Interviewer: The target is a DUF971 domain-containing protein from Planctomycetota, possibly just one domain of it. Its sequence is: MTPSRLVGTADGLTLEWPDGQRGTVTWKTLRDRCPCAVCRVARAETTPLPDLPVLSLAEARPLRATAMNPVGNYAYQVDFNDGHRSGIFPFDLLRQLSVPSVG

The starting binder is a nanobody: QVQLQESGGGLVQAGGSLRLSCAASGTSSPLYSMGWYRQAPGKEREFVATIYVHGFELYADSVKGRFTISRDNAKNTVYLQMNSLKPEDTAVYYCAVYKGRRREPDYWGQGTQVTVSS

Predicted structure:
Amino acid sequence: MTPSRLVGTADGLTLEWPDGQRGTVTWKTLRDRCPCAVCRVARAETTPLPDLPVLSLAEARPLRATAMNPVGNYAYQVDFNDGHRSGIFPFDLLRQLSVPSVG
Amino acid sequence: QVQLQESGGGLVQAGGSLRLSCAASGTSSPLYSMGWYRQAPGKEREFVATIYVHGFELYADSVKGRFTISRDNAKNTVYLQMNSLKPEDTAVYYCAVYKGRRREPDYWGQGTQVTVSS
């Protein structure tokens, strides 16, 4: 099932579906659940040591997508503002990750 | 080579609506993304909204829920429906176009003034 509408804001991605369902997923969730090989390897490694507080937090930018591009008739490739662009998210994965919302 | 013709700006009272249009000429292919930036006096130019050729819409937080972007790929035209306008929306609005996956727009319009009075 192909999404009928995709809307991005700083809060995340809102998806509308032909069956009338509507759902929202945060950019963080998409980035954390990116299915590409590099991200799967990173998730399989041990938890990194706790980081020191980021001294430049005032300069940190919220994670978001800068583009979404269709891949065949089954997925979207997502470009993130951290430079990551290898994530190909099948439509059923996008629907699975989204939280239904009141229309 | 791509030429942008903006229209729809003007003076409106707070709470009102305007619809901006931007028609692109000089290309036969749909453009990768078309969108809007704005610049108020004394401020830096800021992103407003963009819509991709495949329909993905992206909005700045300041206009979320009030502005709606749309496009007509056959006409290479982008529209910005601006509802519930506030004096803070007063700015010159610039049409901006990307031909491909770039960090900066490839083409800019001349700008159209939007003035929202209280």

Where does it sit?

Designer: On a site made mostly of strands, around target residues R5 to L13 and T66 to P70, with Q77 and D79 nearby. The nanobody's CDR2 loop pairs with the first stretch, backbone to backbone. Structures and binding outcomes here are computed predictions, with nothing measured. Numbering is sequential along each chain, without an antibody scheme.

Interviewer: What do the binder mutations E57D, L58Q and Y59N do?

Designer: They are expected to hurt badly. Originally, E57 forms a salt bridge with target R5 and backbone hydrogen bonds with L6 and G8, while L58 and Y59 lie against target G8 and V7 respectively. The variant has no reliable pose, perhaps because the new side chains support that pairing poorly.

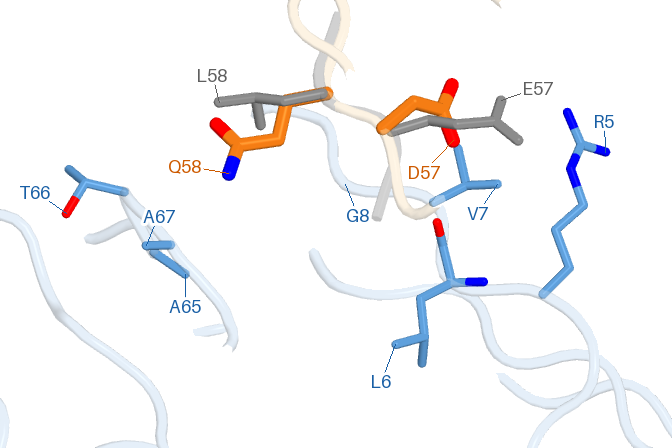
L58Q and E57D overlaid on the earlier pose near target R5 to G8, with old side chains gray, new ones orange and target residues blue. Dashes in these pictures mark polar contacts in a single prediction; only those that persist from model to model count as bonds in the text.

Interviewer: And Y32K, Y52W and E57L?

Designer: That variant is less likely to bind than the start, by the model. Y32, in CDR1, hydrogen-bonds to target N69, and Y52 to the backbone of target T66. The replacements cannot be placed with confidence, though leucine could not keep E57's salt bridge.

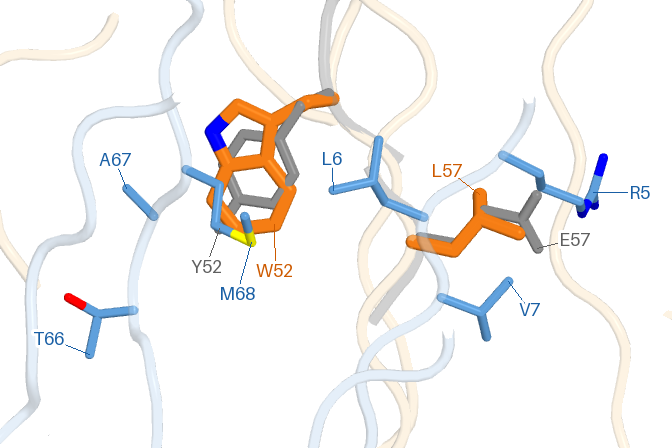
E57L and Y52W beside target R5, V7, T66 and A67.

Interviewer: What about F56Y, E57L and Y59M?

Designer: Binding becomes far less likely, by the model. F56 nestles among target L6, G8, L13, A67 and M68. A hydroxyl may suit that greasy patch poorly, but E57's charge goes too, and no dependable pose separates the effects.

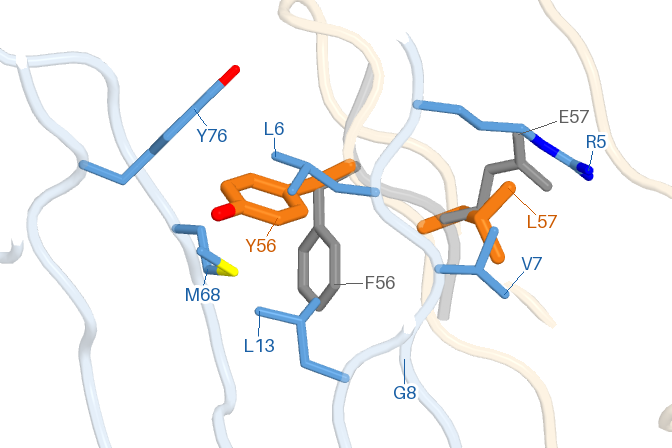
F56Y and E57L on the earlier pose, near target R5, L6, L13 and M68.

Interviewer: How do E57D, Y59H and R101F fare?

Designer: They are expected to hurt greatly. R101, in CDR3, hydrogen-bonds to target Q77 and forms a salt bridge with D79, neither of which phenylalanine can do. Aspartate keeps E57's charge but may fall short of target R5. The new arrangement is uncertain.

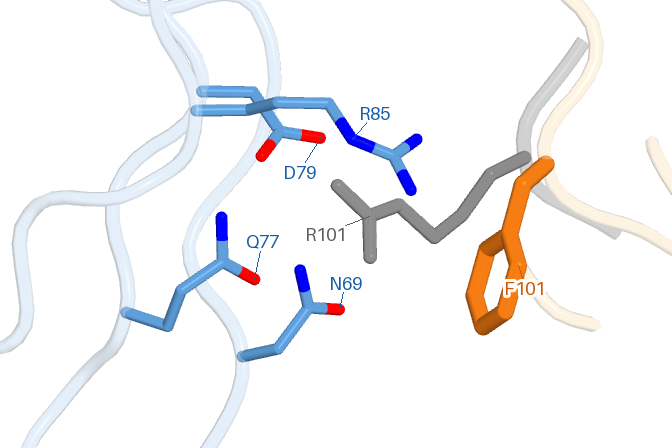
R101F on the earlier pose, near target Q77, D79 and R85.

Interviewer: Suppose we take Y52W, L58F and Y59Q.

Designer: These are expected to hurt, so the start remains the running best. The original residues rest on target A67, G8 and V7 respectively. Larger rings at 52 and 58 might crowd the strands, though there is no trustworthy pose to show it.

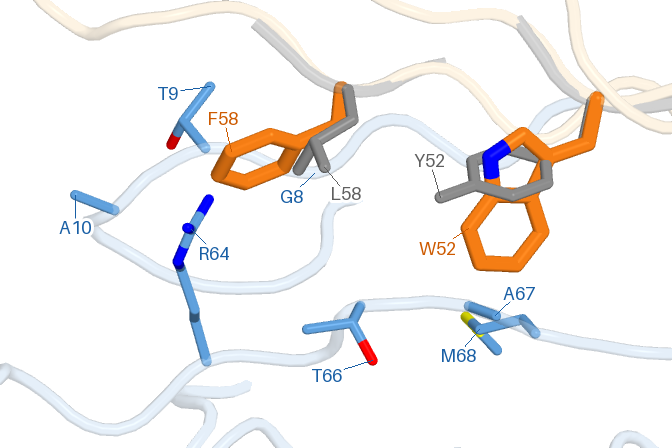
L58F and Y52W on the earlier pose, near target G8, T66 and A67.

Interviewer: What happens with S33R, Y52F and D106Q?

Designer: This variant is far more likely to bind, by the model, and becomes the running best. F52 stays against target A67 but gives up the hydrogen bond to T66. R33 grazes target T66, where serine made no lasting contact, and position 106 has no steady partner before or after. These modest changes do not explain so large a gain, and all three mutations carry forward without individual credit.

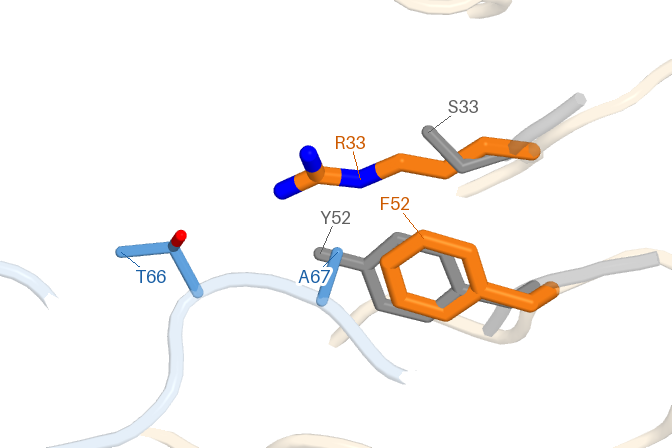
Y52F and S33R beside target T66 and A67.

Interviewer: From there, what about H54L, F56S and R101I?

Designer: They are expected to hurt severely, and the pose becomes unclear. In the running best, H54 leans on target P70, F56 fills the hydrophobic patch and R101 pairs with target D79. Serine probably leaves the patch uncovered, and isoleucine offers no charge.

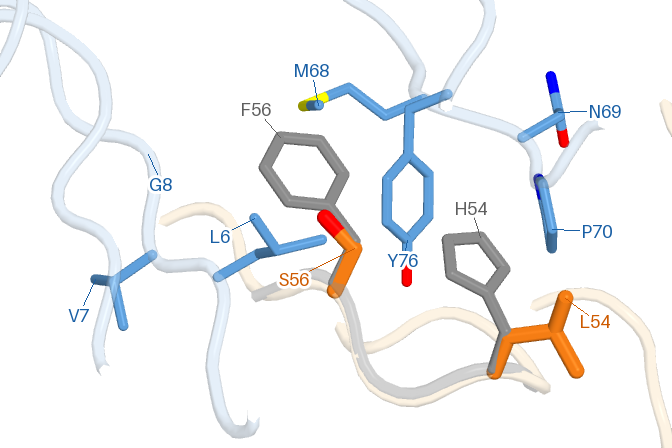
F56S and H54L on the earlier pose, near target L6, M68 and P70.

Interviewer: And F56Y, L58Y and R101H?

Designer: By the model, that variant is less likely to bind. Y56 keeps only target L6 and M68 from the patch, and H101 loses the bridge to target D79. Y58 trades target T66 for T9, R64 and a hydrogen bond to the A10 backbone, which apparently does not make up for the losses.

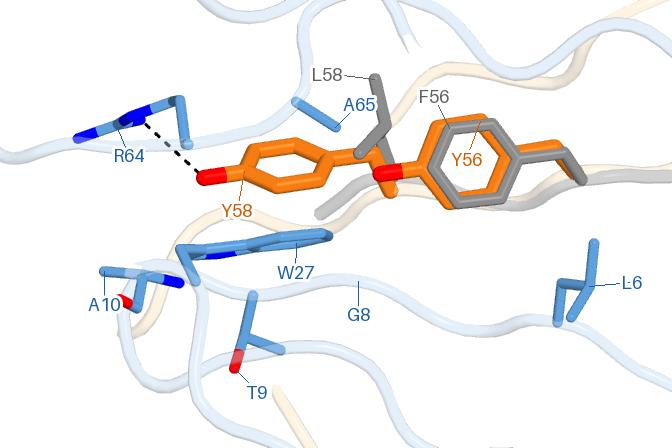
F56Y and L58Y beside target L6, G8, T9, A10 and R64.

Interviewer: Where do H54M, F56M and Y59T lead?

Designer: To a variant much less likely to bind, by the model, with no settled pose. The rings that met target P70, the hydrophobic patch and V7 all go. Methionine is greasy but flexible, so shape may matter as well as hydrophobicity.

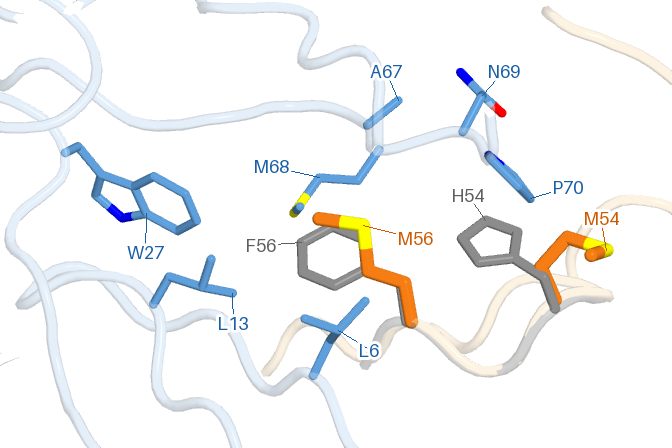
F56M and H54M on the earlier pose, near target L6, L13, M68 and P70.

Interviewer: What of L58A, Y59F and R101T?

Designer: The set is expected to hurt considerably. L58 spans target G8 and T66, probably beyond alanine's reach, and threonine cannot replace R101's salt bridge. Phenylalanine retains a ring that could meet target V7, but the new contacts are unresolved.

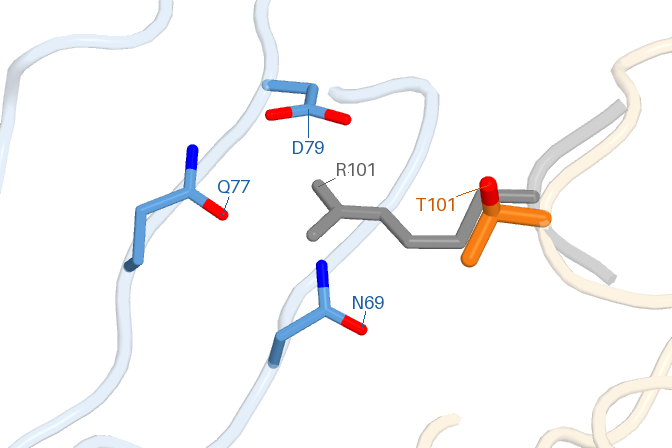
R101T on the earlier pose, near target N69, Q77 and D79.

Interviewer: How about H54S, G55L and E57W?

Designer: They make binding far less likely, by the model, and leave no convincing pose. Serine offers target P70 less surface, and tryptophan has no charge for target R5. G55 only brushes target L6, but glycine may allow a turn that leucine resists.

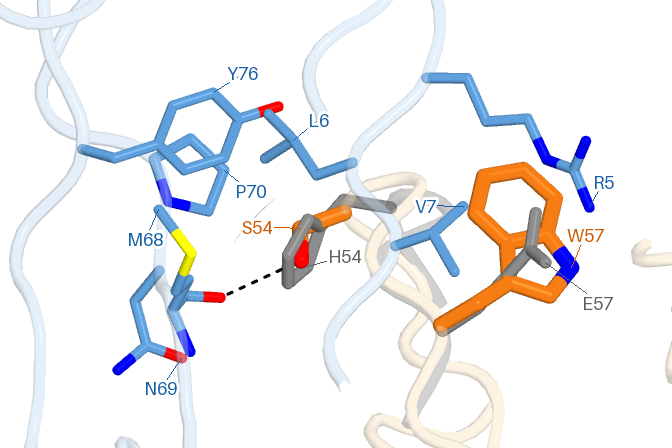
E57W and H54S beside target R5, V7 and P70.

Interviewer: What do F52M, L58I and G100E do?

Designer: They are expected to help, and this variant becomes the running best. M52 reaches target M68 as well as A67, while I58 keeps target T66 and leaves G8. E100, like the glycine before it, has no stable contact. Binder R33 also gains a hydrogen bond to the target's T66 backbone. A closer fit along that strand may be the reason, though no mutation is isolated.

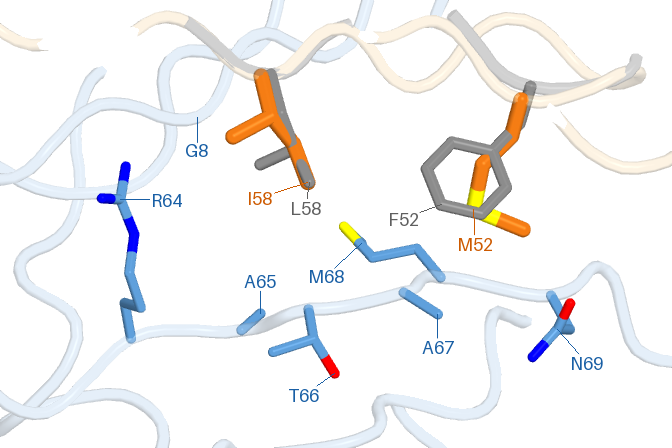
L58I and F52M beside target G8, T66, A67 and M68.

Interviewer: On that background, what about Y32K, R33E and I58L?

Designer: The variant is much less likely to bind, by the model. K32 merely skims target N69 and E33 lets go of target T66, so both hydrogen bonds vanish, as does binder R101's to target Q77. L58 shifts from target T66 to G8. The lost polar contacts plausibly contribute.

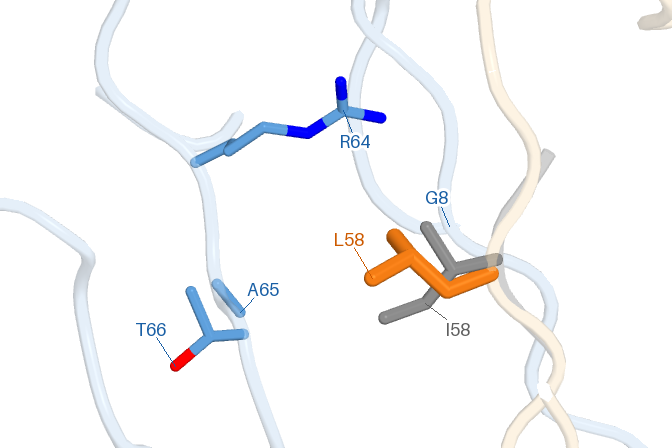
I58L beside target G8 and T66.

Interviewer: And R33N, M52Y and I58L?

Designer: Together they are expected to hurt sharply. N33 loses the hydrogen bond to target T66, and L58 again moves to target G8. Y52 hydrogen-bonds to the target's M68 backbone in place of methionine's packing, while binder F56 exchanges target A67 for V7. The hold on the target's T66 to M68 strand seems to loosen despite the new bond.

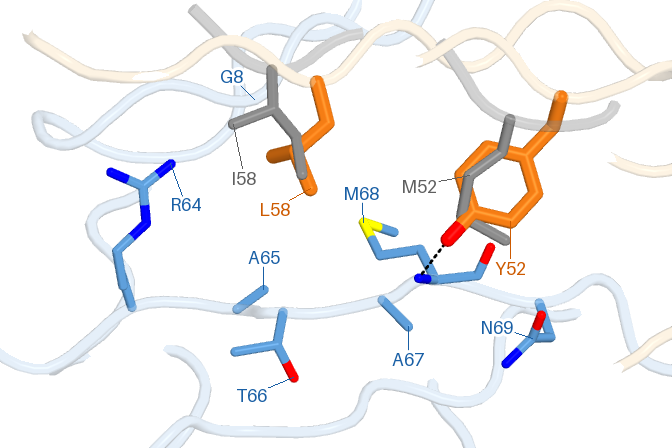
M52Y and I58L beside target G8, T66, A67 and M68.

Interviewer: What follows from Y32F, G55N and Y59W?

Designer: Binding is far less likely, by the model. Lacking the hydroxyl, F32 loses the hydrogen bond to target N69. W59 keeps its backbone bond to target G8 but comes off V7, and binder D61 loses its bond to target A10. N55, like glycine, hardly meets target L6. An aromatic ring alone may not suffice at 32 or 59.

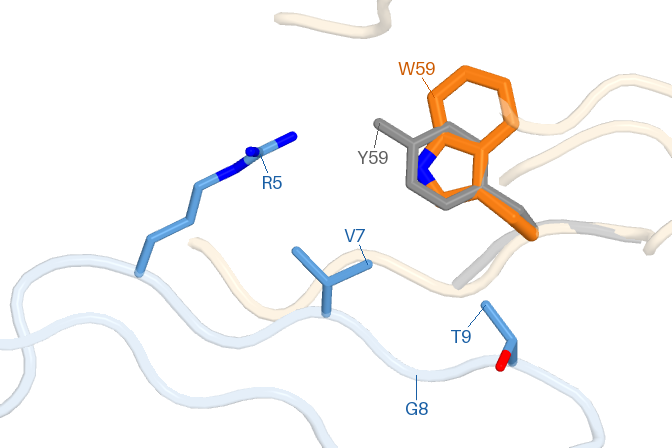
Y59W beside target V7, G8 and T9.

Interviewer: Take Y32I, G55Y and I58Q.

Designer: These are expected to hurt a great deal. Isoleucine cannot reproduce Y32's bond to target N69, glutamine puts a polar group where I58 meets target T66, and tyrosine may crowd target L6. With the placement uncertain, these explanations are inferences.

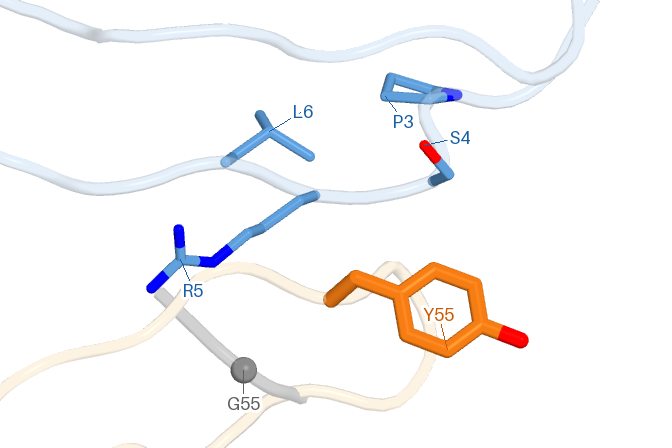
G55Y beside target P3, S4, R5 and L6.

Interviewer: How does a variant with S29L, R33N and M52Y compare?

Designer: It is far less likely to bind, by the model, and lacks a clear pose. S29 has no regular partner, whereas R33 and M52 hold target T66 to M68. R33N and M52Y now share two poor results, which casts suspicion on the pair without separating them.

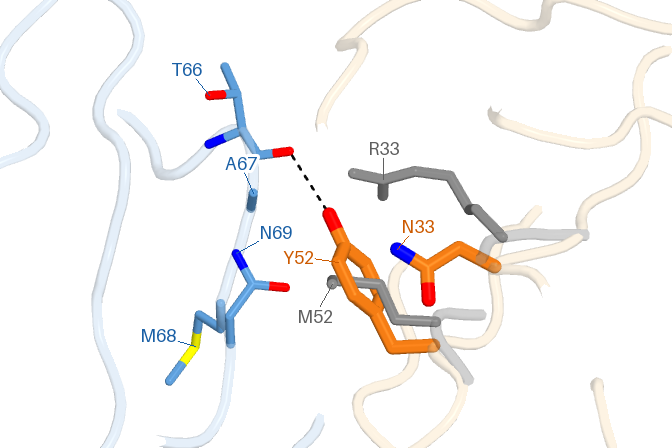
M52Y and R33N beside target T66, A67 and M68.

Interviewer: What about F56R, E57I and R101K?

Designer: They are expected to hurt heavily. Arginine brings a charge to F56's hydrophobic patch, while isoleucine removes the one facing target R5. Lysine could in principle still pair with target D79, but the pose is too doubtful to tell.

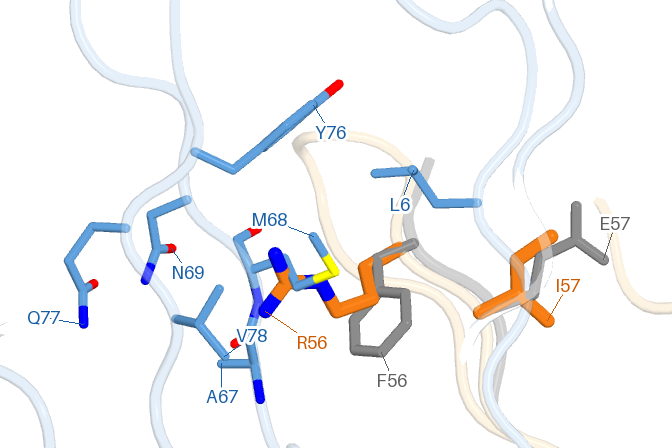
F56R and E57I on the earlier pose, near target L6, A67 and M68.

Interviewer: And H54V, F56V and R101K?

Designer: By the model, this variant is much less likely to bind, and its position is undetermined. Valine is hydrophobic but probably too short to cover target P70 and the patch as the rings do. Lysine may also miss arginine's hydrogen bond to target Q77.

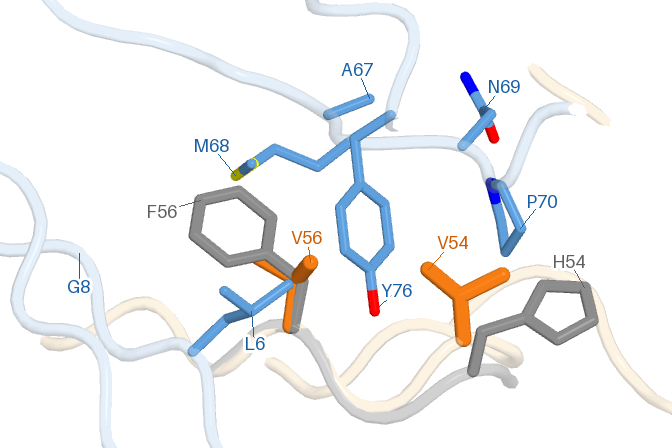
F56V and H54V on the earlier pose, near target L6, M68 and P70.

Interviewer: Which design comes out best overall?

Designer: The one carrying S33R, Y52M, L58I, G100E and D106Q. It is far more likely to bind than the start, by the model, and its interface is confidently predicted: QVQLQESGGGLVQAGGSLRLSCAASGTSSPLYRMGWYRQAPGKEREFVATIMVHGFEIYADSVKGRFTISRDNAKNTVYLQMNSLKPEDTAVYYCAVYKERRREPQYWGQGTQVTVSS

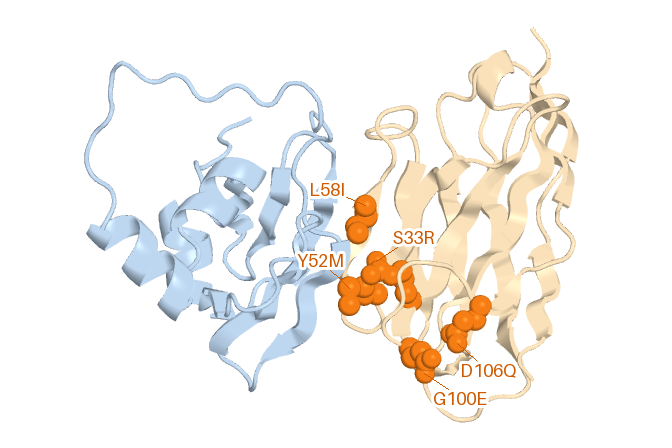
The final complex, with the target pale blue, the binder pale orange and side chains differing from the start as orange spheres.

Interviewer: So what does this target want from a binder?

Designer: The predictions favor a CDR2 backbone paired with target L6 and G8, with phenylalanine at 56 in the hydrophobic patch, glutamate at 57 facing target R5 and tyrosine at 59 over target V7. Along target T66 to M68, they favor arginine at 33 to reach the backbone, with nonpolar methionine at 52 and isoleucine at 58.

Around that core, binder Y32, H54 and R101 meet target N69, P70 and D79 respectively, and the framework's D61 and K64 meet target A10 and D11. Binder E100 and Q106 have no evident contact role.

The predictions argue against shrinking F56 or making it polar, shortening or neutralizing E57, enlarging G55, and removing the hydrogen-bonding groups at 32, 33 and 101. Since the mutations come in groups, each of these preferences is an inference from combinations.